The target is ribosomal RNA large subunit methyltransferase H from Deferribacterales.

Target sequence: MLLKIIMASRLKEAEIKNLADRYVKMSSGFMPVEIVEDTGRKRKDLGKGLLVGMDPKGKKFSSEEFAEWLRKRVETYGDITFYIGEAEGLPEDVRSGASEFISLSDMTLAHRISLIVLAEQIYRALTIINGHPYHK

Starting nanobody, numbered sequentially along the chain: QVQLVETGGGLVQPGGSLKLSCAASGSISSSYVVGWYRQAPGKQRELVATMFTNGLILSEDSVKGRFTISRDNAKNTVYLQMNSLKPEDTAVYYCNAFDAEDPGVQYWGQGTQVTVSS

Co-folded model of the target and the binder:
Amino acid sequence: MLLKIIMASRLKEAEIKNLADRYVKMSSGFMPVEIVEDTGRKRKDLGKGLLVGMDPKGKKFSSEEFAEWLRKRVETYGDITFYIGEAEGLPEDVRSGASEFISLSDMTLAHRISLIVLAEQIYRALTIINGHPYHK
Amino acid sequence: QVQLVETGGGLVQPGGSLKLSCAASGSISSSYVVGWYRQAPGKQRELVATMFTNGLILSEDSVKGRFTISRDNAKNTVYLQMNSLKPEDTAVYYCNAFDAEDPGVQYWGQGTQVTVSS
């Protein structure tokens, strides 16, 4: 049972990595969460269970809707992998292998910012599932 | 500050049962999330089961229907009932707890060995 975030490129900025890791750490008590860089390895590193592509044309959620979506998918699949592509979008093997697609915003986000947003939204979703007051 | 001590591990035959206990120092209030993890030799630590503060339970697929997490707040104790044990359940089992109001701080026990062999 694992929530995995895969980045299509290396995360070079320490400040971005540290902030995303903080949300991962806060999430990890609820269930395992990790961030992985896809540095050109084959798609066998795409994880198990549900593969979700982060895509501007994907489904949009309120925080409460995303929490309910997450709860249901964790119960069904156990493992969920979120893939954040580069500026050119998702790699073809990810796009063809993904079962669902999610959009974080109607605005264009840099992939490094998308990482922070997704990590924070996973933490927020876990607190909503738990009934904790972080989400207000 | 919370200290966690696991007990109840041991050697058991396949198909057997064990009940693990995790005694907490101080009060594990209703705001605490509790869980059990395990680590087999040469493998990464993995989640077995977690219980959210609202009672929701998430369990690893390989243990669903066989393992049950529970808690007794009056005794400051977390339990793992393990039934229908298999050799692949052999691992060190760790108790985990954290206050959902302070999620950056997690507490871990030192672990208890469970060995399932014929």

The structures and binding effects described here, however plausible, are computed rather than measured.

What does V33T do in the binder's CDR1?

Result: Predicted affinity falls sharply. Val33 rests against target Phe30, whereas the mutant has no reliable modelled placement. Threonine is similar in size, so the likely problem is a polar hydroxyl beside a hydrophobic ring.

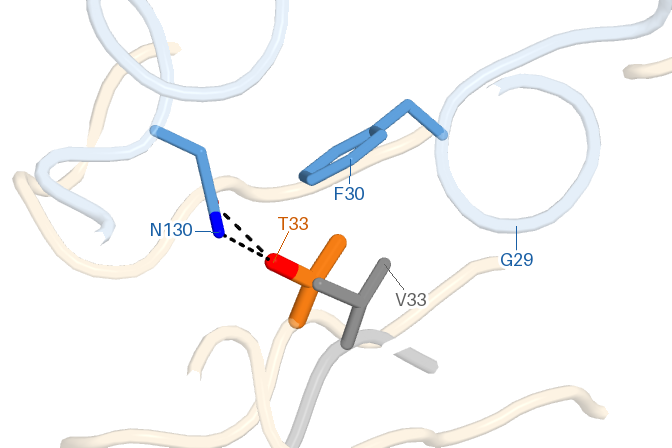
V33T near target Phe30, with the old side chain gray, the new one orange and target residues blue. Dashes in these pictures mark polar contacts in a single prediction; the text counts only contacts that most of the models share.

How does T50I/F52S/S59G/E101R, spanning CDR2 and CDR3, fare?

Result: It ranks far worse than the baseline and cannot be placed confidently. In the baseline, Thr50 hydrogen-bonds to the backbone of target Phe30, Phe52 lies against target Phe30, Ile129 and Asn130, and Glu101 meets target His132. Losing the Phe52 ring is a plausible cause, but no change is isolated.

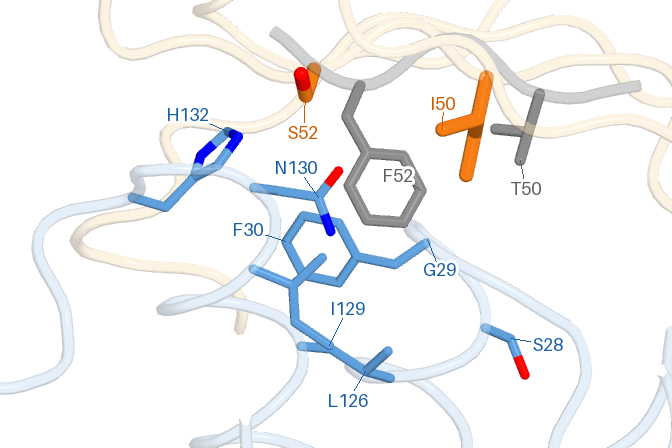
F52S and T50I beside target Phe30, Ile129 and Asn130.

What follows from V33Y/F98V/E101T/G104V in CDR1 and CDR3?

Result: The predicted loss is large, and the binding geometry is uncertain. Binder Val33 and Phe98 both contact target Phe30 in the baseline. Enlarging one and shrinking the other may spoil that fit, though the other changes could contribute.

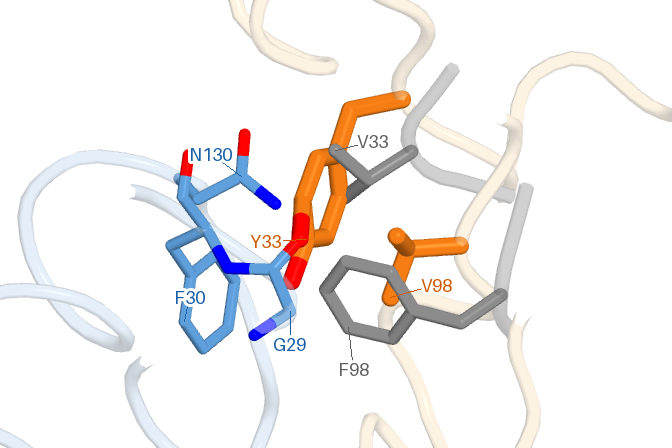
V33Y and F98V with target Gly29, Phe30 and Asn130.

Where does V33L/N54R/S59Q/Q106L, which alters every CDR, rank?

Result: It comes out behind in the prediction. The baseline has hydrogen bonds from Asn54 to the backbone of target Ile129 and from Gln106 to target Ser28. A leucine side chain cannot make the latter, but without a dependable model of the mutant the cause stays open.

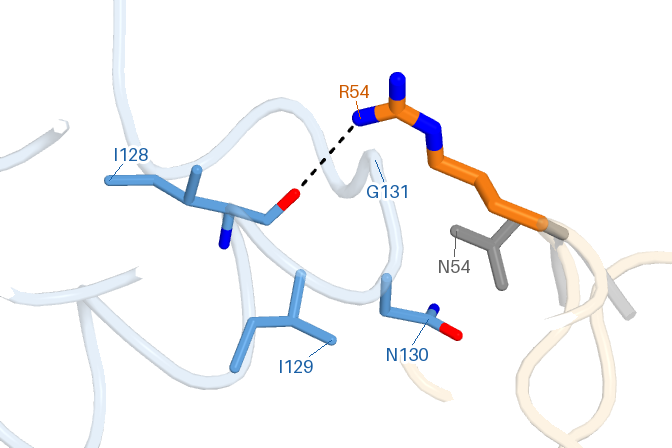
N54R alongside target Ile129 and Asn130.

What is the effect of F52W in CDR2?

Result: Predicted affinity rises, and this mutant becomes the baseline. Trp52 keeps the contacts with target Phe30, Ile129 and Asn130, reaches Met31 and Leu126, and hydrogen-bonds to the Phe30 backbone. Its larger ring and NH donor probably suit a hydrophobic patch with accessible backbone.

Elsewhere, binder Leu56 meets target Glu75, and binder Asp61 forms a salt bridge with target Lys48, though near the target's like-charged Asp79. Binder Thr50 and Asn54 lose their hydrogen bonds.

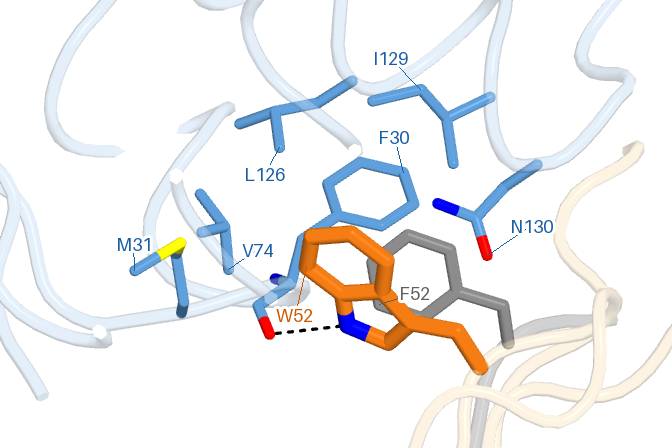
F52W among target Phe30, Met31, Leu126, Ile129 and Asn130.

Does S59I, at the end of CDR2, matter?

Result: It is predicted to be harmless but no help, so the baseline stays. Both side chains only graze target Met1, presumably leaving the added hydrocarbon little to do.

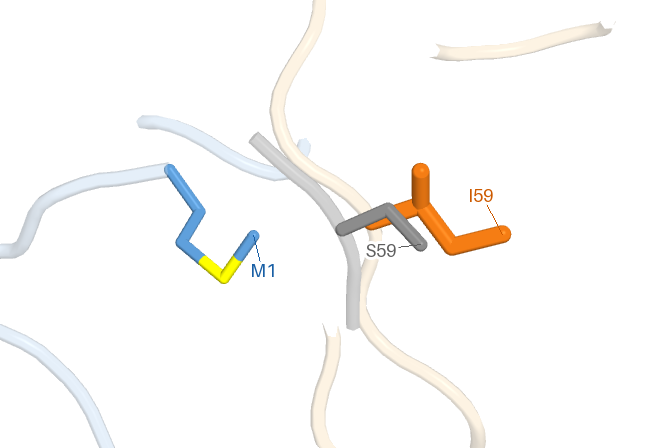
S59I next to target Met1.

What happens with L56A in CDR2?

Result: The mutant falls far behind in the prediction. Leu56 leans on target Glu75, while alanine makes no lasting contact. Leucine probably covers the hydrocarbon part of the glutamate, which a methyl group cannot reach.

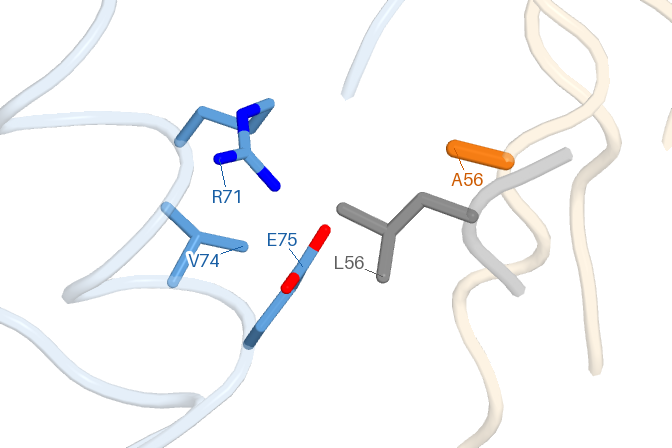
L56A facing target Arg71, Val74 and Glu75.

How does V33F in CDR1 compare with the baseline?

Result: It is predicted to be very harmful. Val33's contact with target Phe30 gives way to an uncertain binding geometry, suggesting too little room here for an aromatic ring.

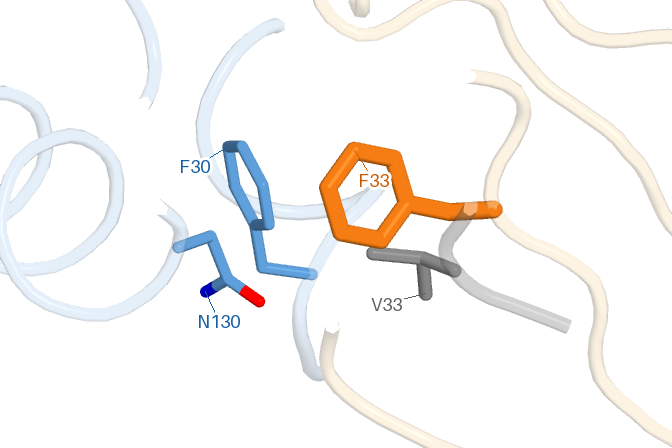
V33F with target Phe30 and Asn130.

What does V33I/S59T/D99N/A100V do across the three CDRs?

Result: It brings a predicted gain, and all four changes enter the baseline. Ile33 maintains the contact with target Phe30. Where Ala100 touched target Asn130, Val100 sits against Phe30 and hydrogen-bonds through its backbone to target His132. Thr59 and Asn99, like their predecessors, make little or no contact.

Binder Glu60 takes over the salt bridge to target Lys48, and binder Gln106 bonds to target Ser28. Snugger packing around Phe30 may explain the gain, but no single change can take the credit.

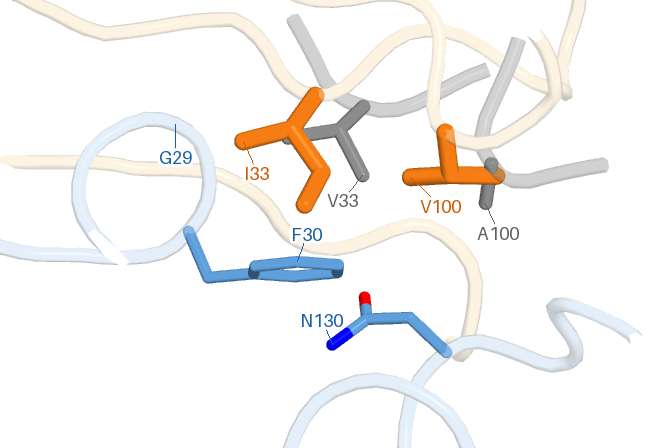
A100V and V33I around target Gly29, Phe30 and Asn130.

How does I33S/T50S/L58Y/P103S, also spread over the CDRs, perform?

Result: It ranks far worse, with no trustworthy placement. In the baseline, Ile33 contacts target Phe30, Leu58 contacts target Met1, Val74 and Glu75, and Pro103 contacts target His132. Making all three more polar probably undermines the hydrophobic packing.

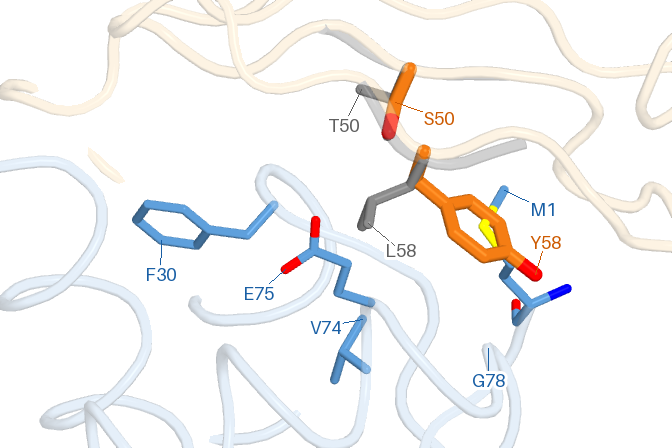
L58Y and T50S, overlaid on the baseline's pose, near target Met1, Phe30, Val74 and Glu75.

What comes of T50L/F98L/V100I/P103A in CDR2 and CDR3?

Result: Predicted affinity falls. Leu98 keeps target Gly29 but loses Phe30, Ala103 lets go of target His132, and Leu50 only brushes the surface. Ile100 packs more widely but lacks the hydrogen bond to His132, and binder Gln106 loses its bond to target Ser28. These effects cannot be separated.

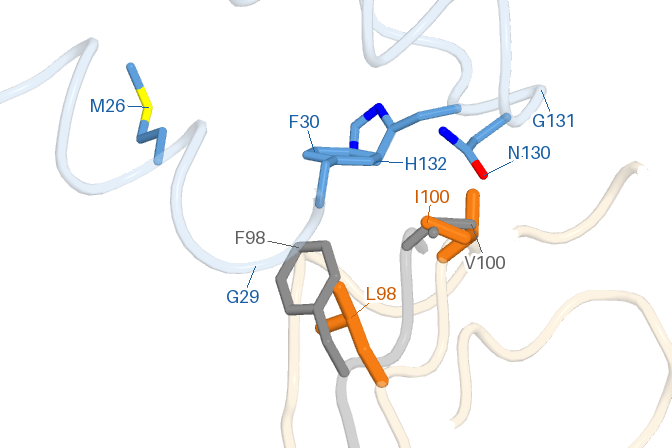
V100I and F98L beside target Gly29, Phe30, Asn130 and His132.

What about F98S alone in CDR3?

Result: It comes out ahead in the prediction and becomes the baseline. Ser98 still touches target Gly29 but gives up Phe30. Binder Val100 now packs against target His132, while binder Pro103 moves from His132 to target Met26 and Tyr123. Removing the bulky ring may let the loop settle more favorably.

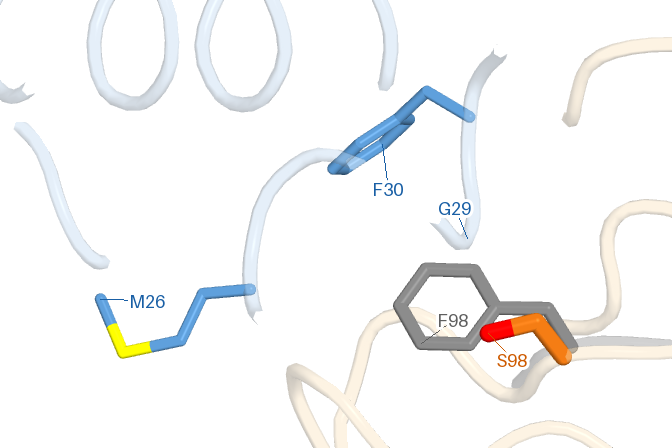
F98S near target Met26, Gly29 and Phe30.

How does the prediction respond to L56E in CDR2?

Result: Predicted affinity drops steeply. Glu56 loses leucine's contact with target Glu75 and merely skims target Arg71, and binder Leu58 also parts from Glu75. Charge repulsion may contribute, but alanine's poor showing points to lost packing as the shared cause.

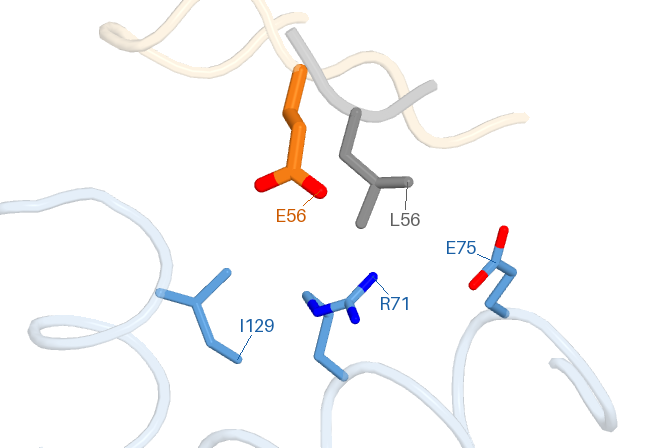
L56E with target Arg71, Glu75 and Ile129.

Where does W52M in CDR2 leave the design?

Result: It ranks far below the baseline. Met52 retains only target Asn130, losing the hydrogen bond to the target backbone and the contacts with Phe30, Met31, Leu126 and Ile129. A flexible hydrophobic chain apparently cannot stand in for the broad ring.

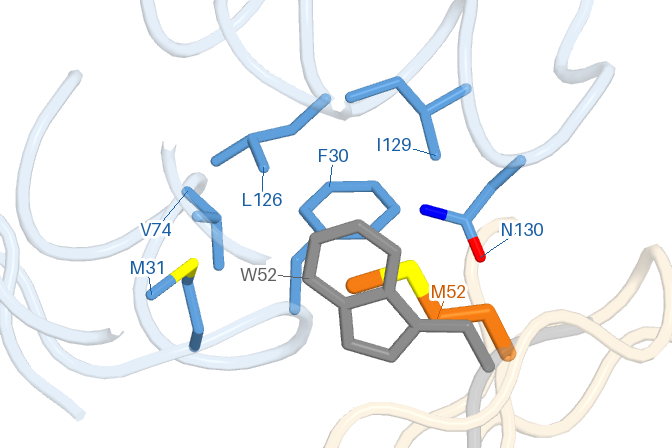
W52M among target Phe30, Met31, Leu126, Ile129 and Asn130.

Does E101D in CDR3 shift the ranking?

Result: The prediction is essentially level, and Glu101 stays. Either acid scarcely reaches target His132, so side-chain length seems unimportant here.

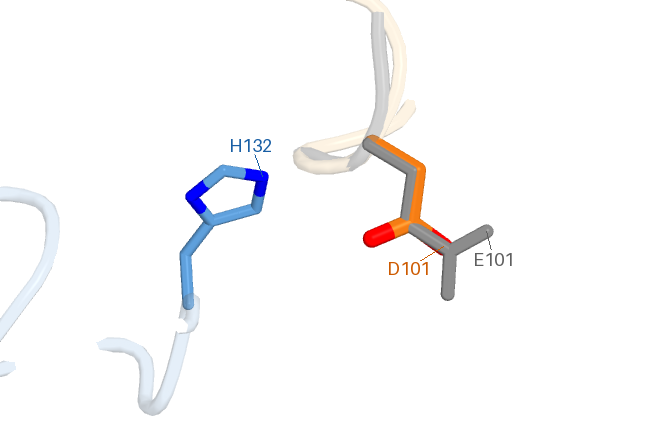
E101D beside target His132.

What does N54Y do in CDR2?

Result: It ranks about the same and is not kept. In this baseline Asn54 again hydrogen-bonds to the backbone of target Ile129, whereas Tyr54 rests on target Asn130 and Gly131. The new packing may offset the lost bond.

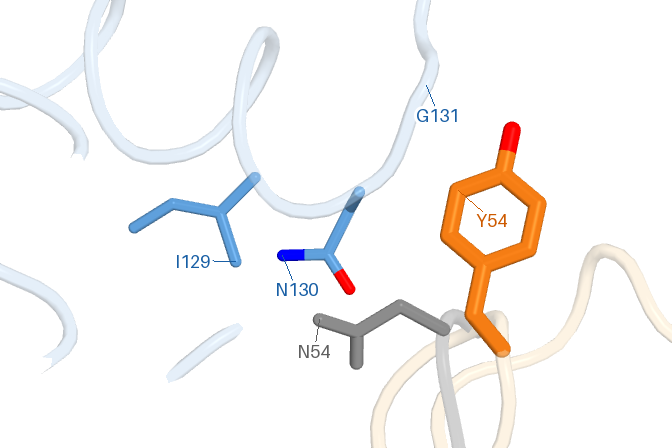
N54Y alongside target Ile129, Asn130 and Gly131.

How does N54T/V100Y/E101H/P103V, in CDR2 and CDR3, compare?

Result: There is a predicted loss. Thr54 lacks the bond to target Ile129, and Val103 keeps target Met26 but loses Tyr123. Tyr100 preserves valine's contacts, and His101 remains peripheral. The losses at 54 and 103 are possible causes, though neither change is tested alone.

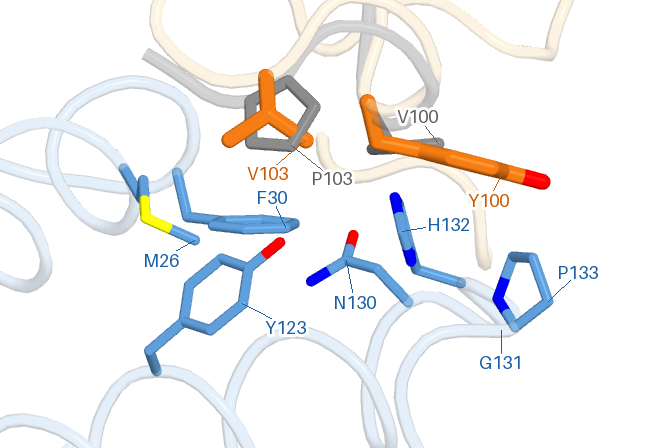
V100Y and P103V with target Met26, Phe30, Tyr123 and His132.

The best design overall carries V33I/F52W/S59T/F98S/D99N/A100V. It ranks far better than the starting nanobody, and its interface is modelled with confidence.

Final sequence: QVQLVETGGGLVQPGGSLKLSCAASGSISSSYIVGWYRQAPGKQRELVATMWTNGLILTEDSVKGRFTISRDNAKNTVYLQMNSLKPEDTAVYYCNASNVEDPGVQYWGQGTQVTVSS

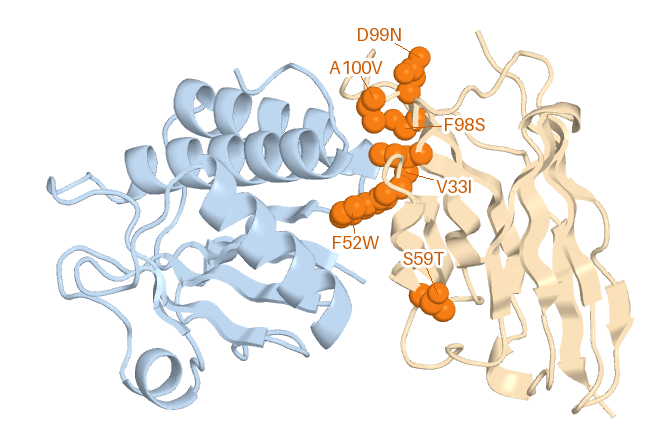
The final complex, with the target pale blue, the binder pale orange and side chains that differ from the start as orange spheres.

The predictions favor a binder that surrounds target Phe30 with well-fitted hydrophobic side chains. Tryptophan at binder position 52 is central, combining broad packing with a hydrogen bond to the target backbone. Valine or isoleucine suits 33, and valine fits at 100. Serine is preferred to phenylalanine at 98, apparently helping binder Pro103 reach target Met26 and Tyr123.

Leucines at 56 and 58 cover the target helix around Glu75, with the clearest evidence for Leu56, while framework Tyr37 and Leu47 rest on target Pro32. Modelled polar support comes from binder Thr53, Glu60 and Gln106, paired with target Asn130, Lys48 and Ser28 respectively. Positions 54, 59 and 101 tolerate the single changes tried.

The predictions argue against a polar or aromatic residue at 33, against giving up the ring at 52, and against a short or acidic side chain at 56.